Variants of an antibody Fv against an AraC family ligand binding domain

The target is an AraC family ligand binding domain-containing protein from Alphaproteobacteria.

Target sequence: MSAIRRVRSSERVFSQIGGPPGTITVSRDVSTKESQSFGVSVGLFENCDMEWTVLYDEYMYILEGTLSLETREGTFDLEPGDGIWLPDGTWMVYRAEFARAVIVVEPVNWREIHGYE

Starting Fv, with heavy (HC) and light (LC) chains each numbered sequentially: VH: DVQLQESGPSLVKPSQTLSLTCSVTGDSIINRGWSWIRKFPGNRLEYMGYVGKNGYTYYNPSLKSRISITRDTSKNQYYLDLNSVTTEDTATYYCANRYLDYWGQGTLVTVSA VL: DIVLTQSPATLSVTPGNSVSLSCRASQSVSRLLHWYQQKSHESPRLLIKAAKKLESGIPSRFSGSGSGTDFTLSINSVETEDFGMYFCQQFSREIYTFGGGTKLEIK

Co-folded model of the target and the binder:
């Protein structure tokens, strides 16, 4: 059994995964180092307008700010306390002036599965 | 390890529905998404669509409402239905996993009067 | 739709020589591009994942490079079993698309 590991807010280190324009940065609380199933990150969306297709199942929960997701099914505006399910293969555009969200993905090793770095 | 096998008619008349089955062995179909692809005479490949782990489907807009991909988890099979076929639907049809890492053997379907 | 243009359409080579196959995308697909081989009477076989990652079981004489819009599949010292069709495929958009293929044939 892997040891229980607390992630303190003050110890997170964010790295950029998106932009320009703006930035999308993440800190991975649960990665392949801890998990064989889910990954969990905290994401910061700042002045962003990023097109992406998820190669995994994704759930997002908004902690702060607002996040707009344009999809083929329409545009979803998310406020603090809102969540959204994004099935594997969904195309979208992330737009925000500022948002902070919890991001859950499955499988956590999607980069390895798809040969993505 | 995981194997895919297409089955169905090799000849379909114009205006009919082309129906194919993909039988999956070596894994349960609820664990992954699954795709259909076709290869026309002249080596042109076309992605047709998929069914996801949760039953969510996505279809190539070029096929619009003619296509349906369904599954039967108790038989470990998924299906392609293509309505209102014409001779231009003559192709070798393949099943594959969601991201096309591995493919079935393919089955040639000829649409002819 | 993202159009993938492969060149050349046909490439004649003597076994033992090396070749490069080109795939160009009409807009950026980042690294989200696969390479396939299809020999006569066989289904497509994945060679290279995400532009660069050699698939398990594929000989090391195959390699891939590129990102964005320009991609290359290289085969060092072509062997007789390498003759057949080669396709690129993007998975950057929900509607995957394929290149028109390059036929690798004996000179």

All structures and binding effects described here were computed, and none was measured.

1. HC Y56F removed the hydroxyl from a CDR-H2 tyrosine that hydrogen-bonded to target E73. The model estimated that the replacement left binding about the same. The phenylalanine made no steady contact with the target, so the lost bond was probably worth little. The starting Fv remained the working design.

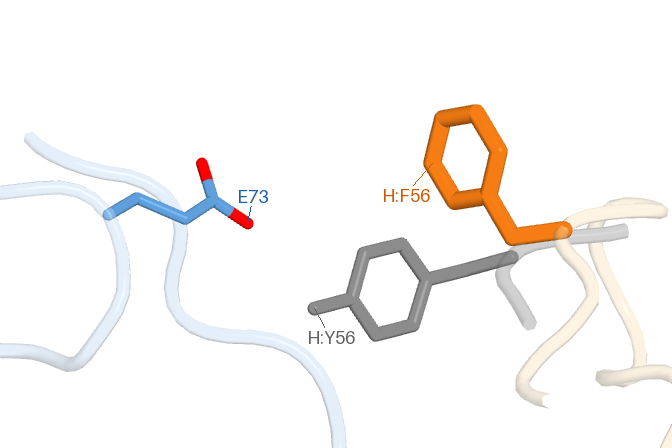
HC Y56F beside target E73, with the old side chain in gray, the new one in orange and target residues in blue. Throughout, dashed lines are the polar contacts of just the one model drawn; the text goes by what most predictions agree on, which may be fewer bonds.

2. HC R98Q replaced a CDR-H3 arginine that hydrogen-bonded to the backbone of target D88. The variant showed a large predicted loss in affinity and was dropped. It could not be placed on the target with confidence. Glutamine can also donate hydrogen bonds, which suggests that arginine's reach, or its charge beside an acidic residue, was what mattered.

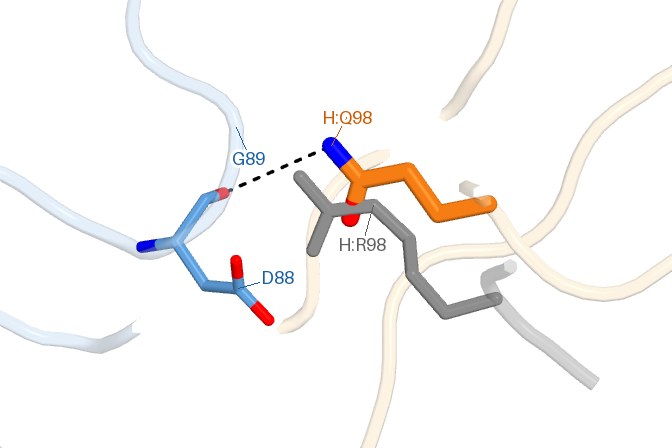
HC R98Q with target D88 and G89.

3. LC S92R put a long, charged side chain on a CDR-L3 residue whose backbone hydrogen-bonded to target T53. The replacement severely compromised predicted affinity, and serine stayed. No reliable pose emerged. Although target E51 lay nearby, the site may have been unable to accommodate a bulky charged group that is costly to strip of water.

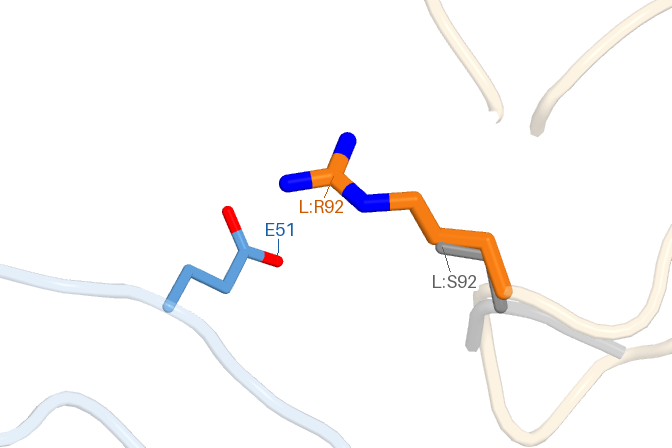
LC S92R with target E51.

4. HC N31S shortened a CDR-H1 residue that had no steady contact with the target. Predicted binding stayed roughly level. Serine made no contact either, as one might expect for a small polar exchange outside the interface, and the working design kept its asparagine.

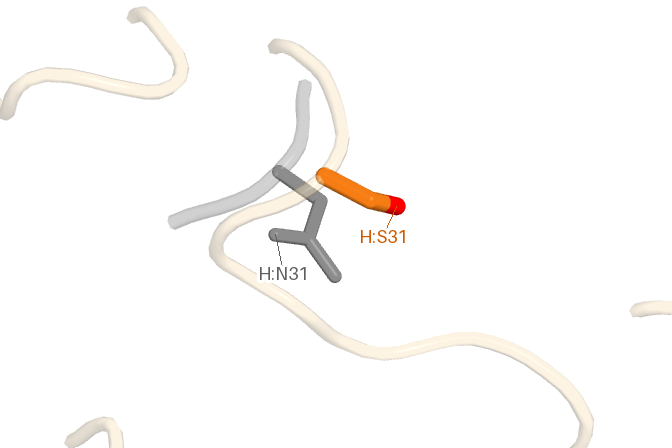
HC N31S, with no target residue close enough to be drawn.

5. HC R98Q/Y99H changed adjacent CDR-H3 residues. The arginine bonded to the backbone of target D88, while the tyrosine packed against target L55, D88 and H114 and hydrogen-bonded to D88 and the V54 backbone. The variant was predicted to bind far more weakly and was discarded. It had no dependable pose, but HC R98Q alone had done the same, so the effect of the histidine could not be judged.

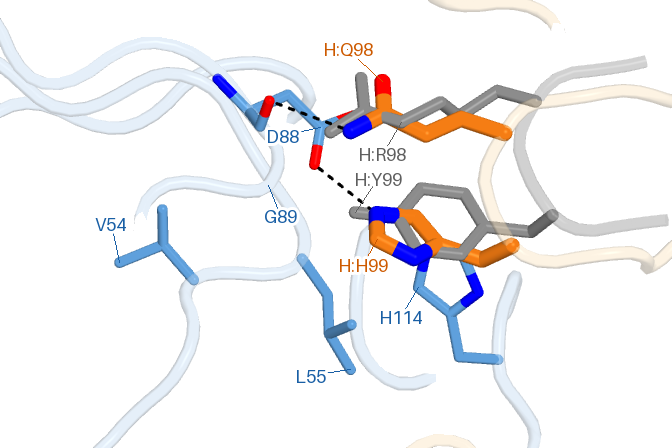
HC R98Q/Y99H with target V54, L55, D88, G89 and H114.

6. HC Y56R offered target E73 a positive charge in place of the tyrosine's hydrogen bond. One would have expected this variant, from the model, to bind about as tightly as the working design, which was retained. The arginine did form a salt bridge with E73, while elsewhere LC R93 came close to the like-charged target R72. That repulsion may have offset a gain, though the simpler reading, given HC Y56F, was that contact with E73 counted for little.

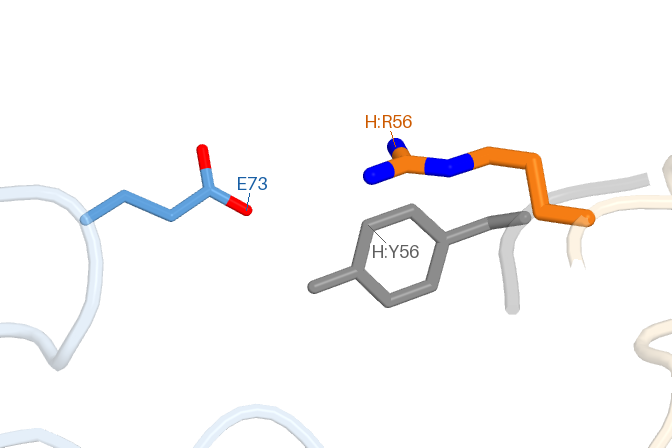
HC Y56R with target E73.

7. LC K53P introduced proline into CDR-L2, where the lysine lay against target G115. The model estimated that it greatly diminished binding, and it was not kept. The variant's position on the target was uncertain. Proline lacks an amide hydrogen and restricts the backbone, so a distorted loop was at least as plausible a cause as the missing lysine contact.

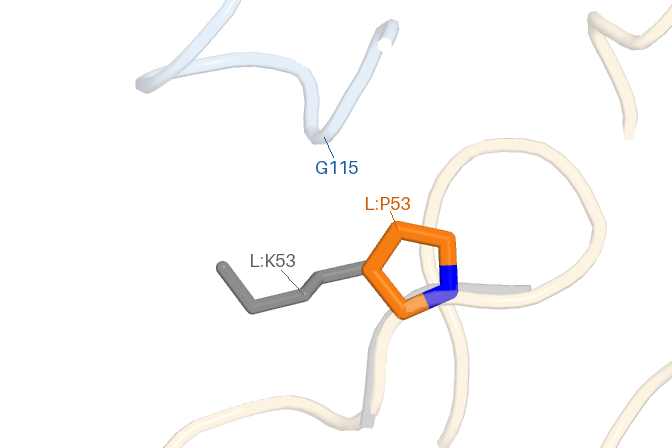
LC K53P, overlaid on the earlier design's pose, with target G115.

8. LC L32M exchanged a branched CDR-L1 side chain, packed against target W52 and Y116, for a longer, unbranched one. The variant showed a predicted gain in affinity and became the working design. Methionine kept W52 and reached target T53 and L55, while LC A50 took up packing against Y116. Its flexibility probably let it follow this largely hydrophobic surface more closely than leucine could.

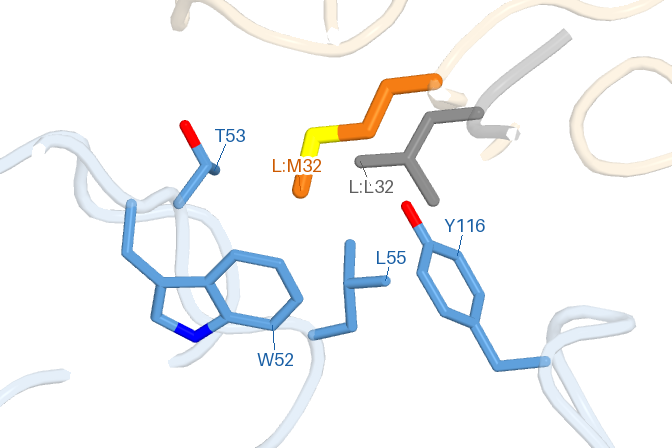
LC L32M with target W52, T53, L55 and Y116.

9. HC D101F put an aromatic ring in CDR-H3 where the aspartate had made no steady target contact. The replacement boosted predicted affinity and was carried forward with LC M32. The phenylalanine packed against I113 and H114 in a helical stretch of the target. It apparently covered nonpolar surface that a short, charged side chain could not use.

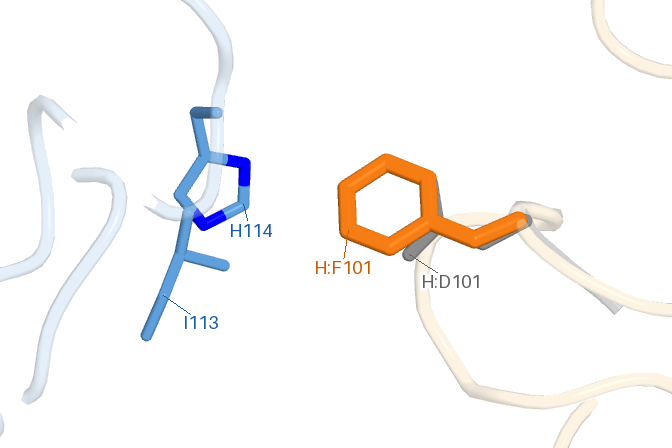
HC D101F with target I113 and H114.

10. HC Y56I was combined with LC R93H. The tyrosine by now only grazed target E73, whereas the CDR-L3 arginine formed a salt bridge with target E51 and packed against target W91. Predicted binding dropped, and neither replacement was kept. Isoleucine made no steady contact, histidine kept W91 but offered E51 only a hydrogen bond, and HC R98 gained a salt bridge with target D88. Given the earlier tolerance at HC 56, losing the E51 charge pair was the likelier cause, although this variant could not separate the two replacements.

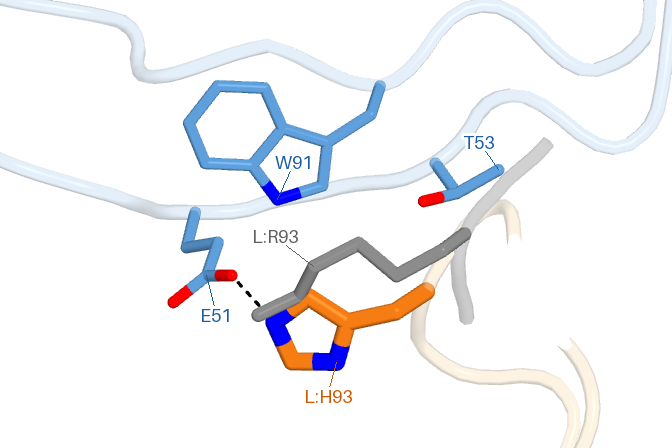
LC R93H with target E51, T53 and W91.

11. LC M32L/R93H restored leucine where methionine touched target W52, T53 and L55, and replaced the arginine that engaged target E51 and W91. This variant was predicted to bind much more weakly, so the working design stood. Leucine returned to W52 and Y116, LC A50 lost Y116, and histidine hydrogen-bonded to E51 without packing on W91. HC Y50 picked up a bond to the target D88 backbone. Poorer packing and a missing salt bridge probably compounded each other.

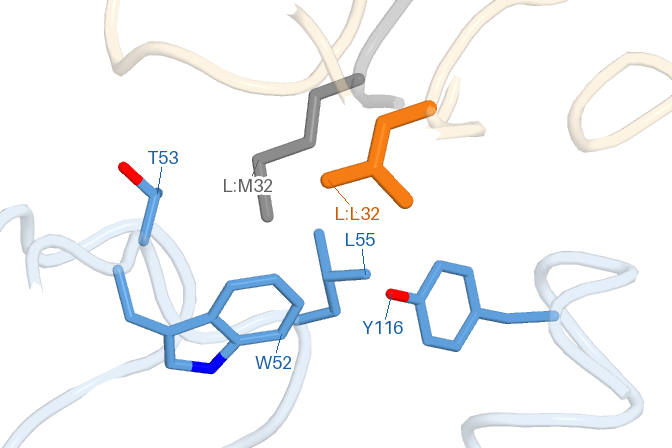
LC M32L with target W52, T53, L55 and Y116.

12. HC R98M substituted a long, uncharged side chain for the arginine bonded to the target D88 backbone. One would have expected far weaker binding from the computed result, and arginine was retained. As with glutamine, no convincing pose was found. Neither a neutral hydrogen-bond donor nor a flexible hydrophobic chain had served, which pointed to the guanidinium group itself.

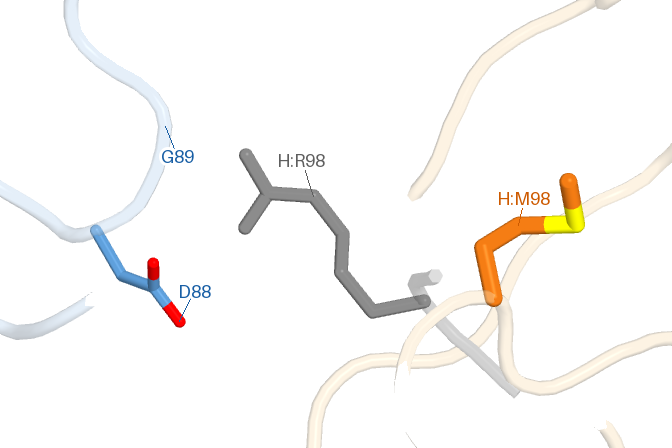
HC R98M, overlaid on the earlier design's pose, with target D88 and G89.

13. LC R93Y placed an aromatic ring where arginine paired with target E51 and lay against target W91. The model estimated a sharp fall in binding, and the variant was set aside. Tyrosine made no steady target contact, and neighboring LC E94 lost its hydrogen bond to the W91 backbone. The arginine's charge and flexible stem may therefore have helped seat this part of CDR-L3.

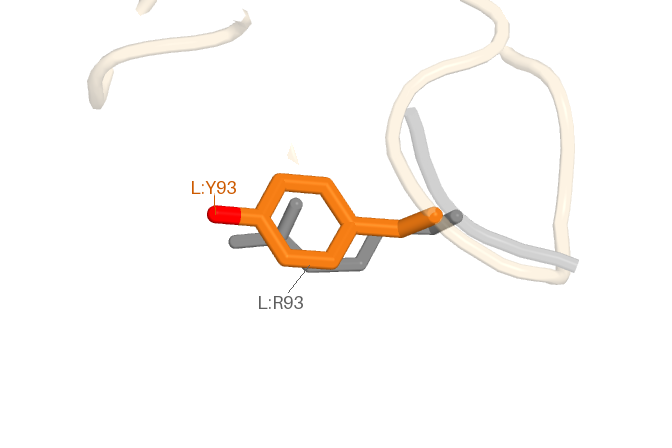
LC R93Y, with the old binder overlaid on the new pose and no target residue near enough to be drawn.

14. HC K53P replaced the CDR-H2 lysine that formed salt bridges with target D57 and E106. The variant showed a large predicted loss in affinity and went no further. Its pose could not be established. Leaving that acidic pair without a partner was a likely cost, but proline may also have bent the loop out of shape.

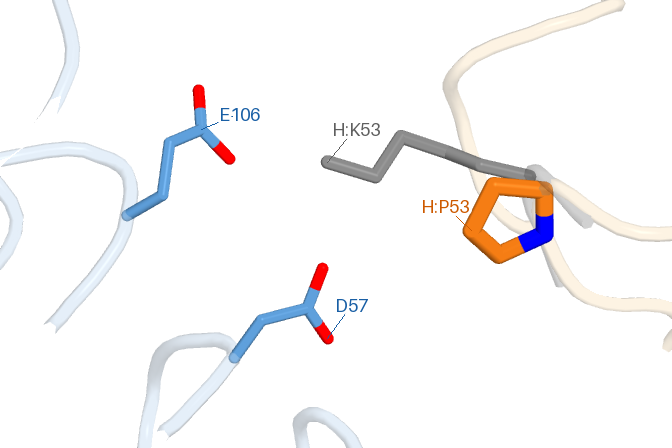
HC K53P, overlaid on the earlier design's pose, with target D57 and E106.

15. LC R31Q shortened and neutralized a CDR-L1 arginine that hydrogen-bonded to the target G115 backbone and packed against target Y116. The replacement compromised predicted affinity and was not adopted. Glutamine only brushed Y116, the backbone bond disappeared, and LC R93 lost its packing against target W91. Arginine's length probably allowed it to lie along the ring and still reach the backbone.

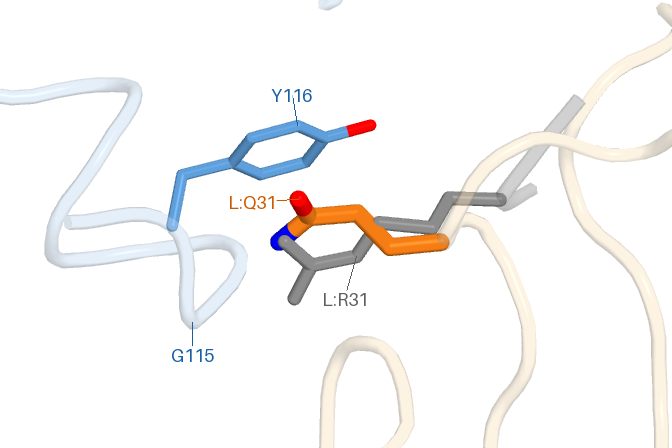
LC R31Q with target G115 and Y116.

16. LC S30Q/S92M enlarged two serines. LC S30, which initially bonded to target Y116, no longer had a steady contact, and LC S92 bonded to target T53 through its backbone. Predicted binding rose, and both replacements entered the working design. Glutamine hydrogen-bonded to the target E51 backbone, while methionine kept the T53 bond and packed against target E51, W52 and W91. HC Y99 also gained a bond to the target G89 backbone. Either replacement could have contributed. The contrast with arginine at LC 92 suggested that this tryptophan-lined site accepted a long side chain if it was nonpolar.

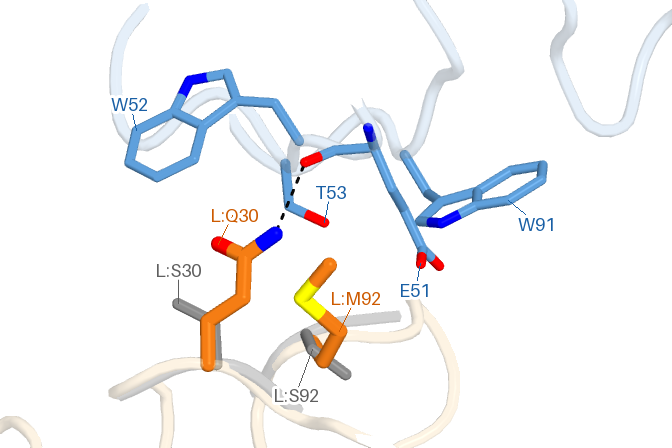
LC S30Q/S92M with target E51, W52, T53 and W91.

17. LC M92T put a short, branched residue in place of the methionine packed against target E51, W52 and W91. The variant was predicted to bind more weakly, and methionine stayed. Threonine preserved the backbone bond to target T53 but lost the side-chain packing, and a contact gained between LC M32 and target L55 did not compensate. Since LC Q30 was present in both designs, this supported a contribution from the methionine itself, leaving that of the glutamine unresolved.

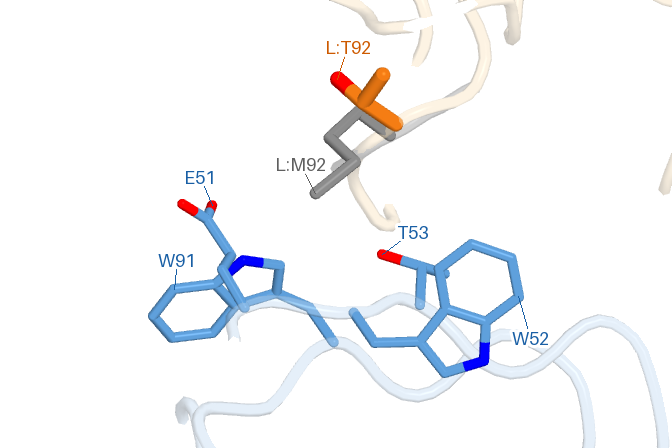
LC M92T with target E51, W52, T53 and W91.

The best design overall carried HC D101F and LC S30Q/L32M/S92M. It had a confidently modelled interface and was predicted to bind far better than the starting Fv.

Final sequence: VH: DVQLQESGPSLVKPSQTLSLTCSVTGDSIINRGWSWIRKFPGNRLEYMGYVGKNGYTYYNPSLKSRISITRDTSKNQYYLDLNSVTTEDTATYYCANRYLFYWGQGTLVTVSA VL: DIVLTQSPATLSVTPGNSVSLSCRASQSVQRMLHWYQQKSHESPRLLIKAAKKLESGIPSRFSGSGSGTDFTLSINSVETEDFGMYFCQQFMREIYTFGGGTKLEIK

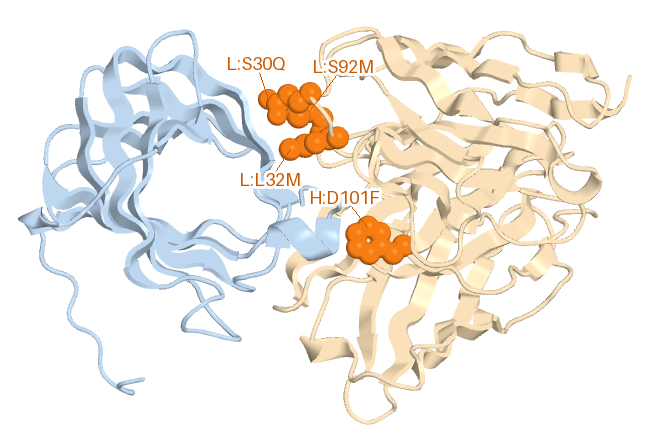
The whole final complex, with the target in pale blue, the binder in pale orange and side chains that differ from the start as orange spheres.

For this target, the predictions favored added nonpolar packing around an existing set of charged and backbone contacts. Flexible methionines suited LC 32, against target W52 and T53, and LC 92, against target E51, W52 and W91. Phenylalanine suited HC 101, against target I113 and H114. Glutamine at LC 30 reached the target E51 backbone, though its separate value was unknown.

They also favored keeping arginine at HC 98 for target D88, lysine at HC 53 for target D57 and E106, and arginine at LC 31 for target G115 and Y116. Arginine was preferred at LC 93 too, although in the final model it packed against target W91 without the E51 salt bridge. HC Y99, on target L55, D88 and H114, and LC E94, paired with target R72, were prominent in the interface but never varied alone.

The predictions argued against neutral replacements for those arginines, proline at position 53 of either chain, and arginine or threonine at LC 92. The single replacements at HC 31 and HC 56 made little computed difference, even when one created a new salt bridge.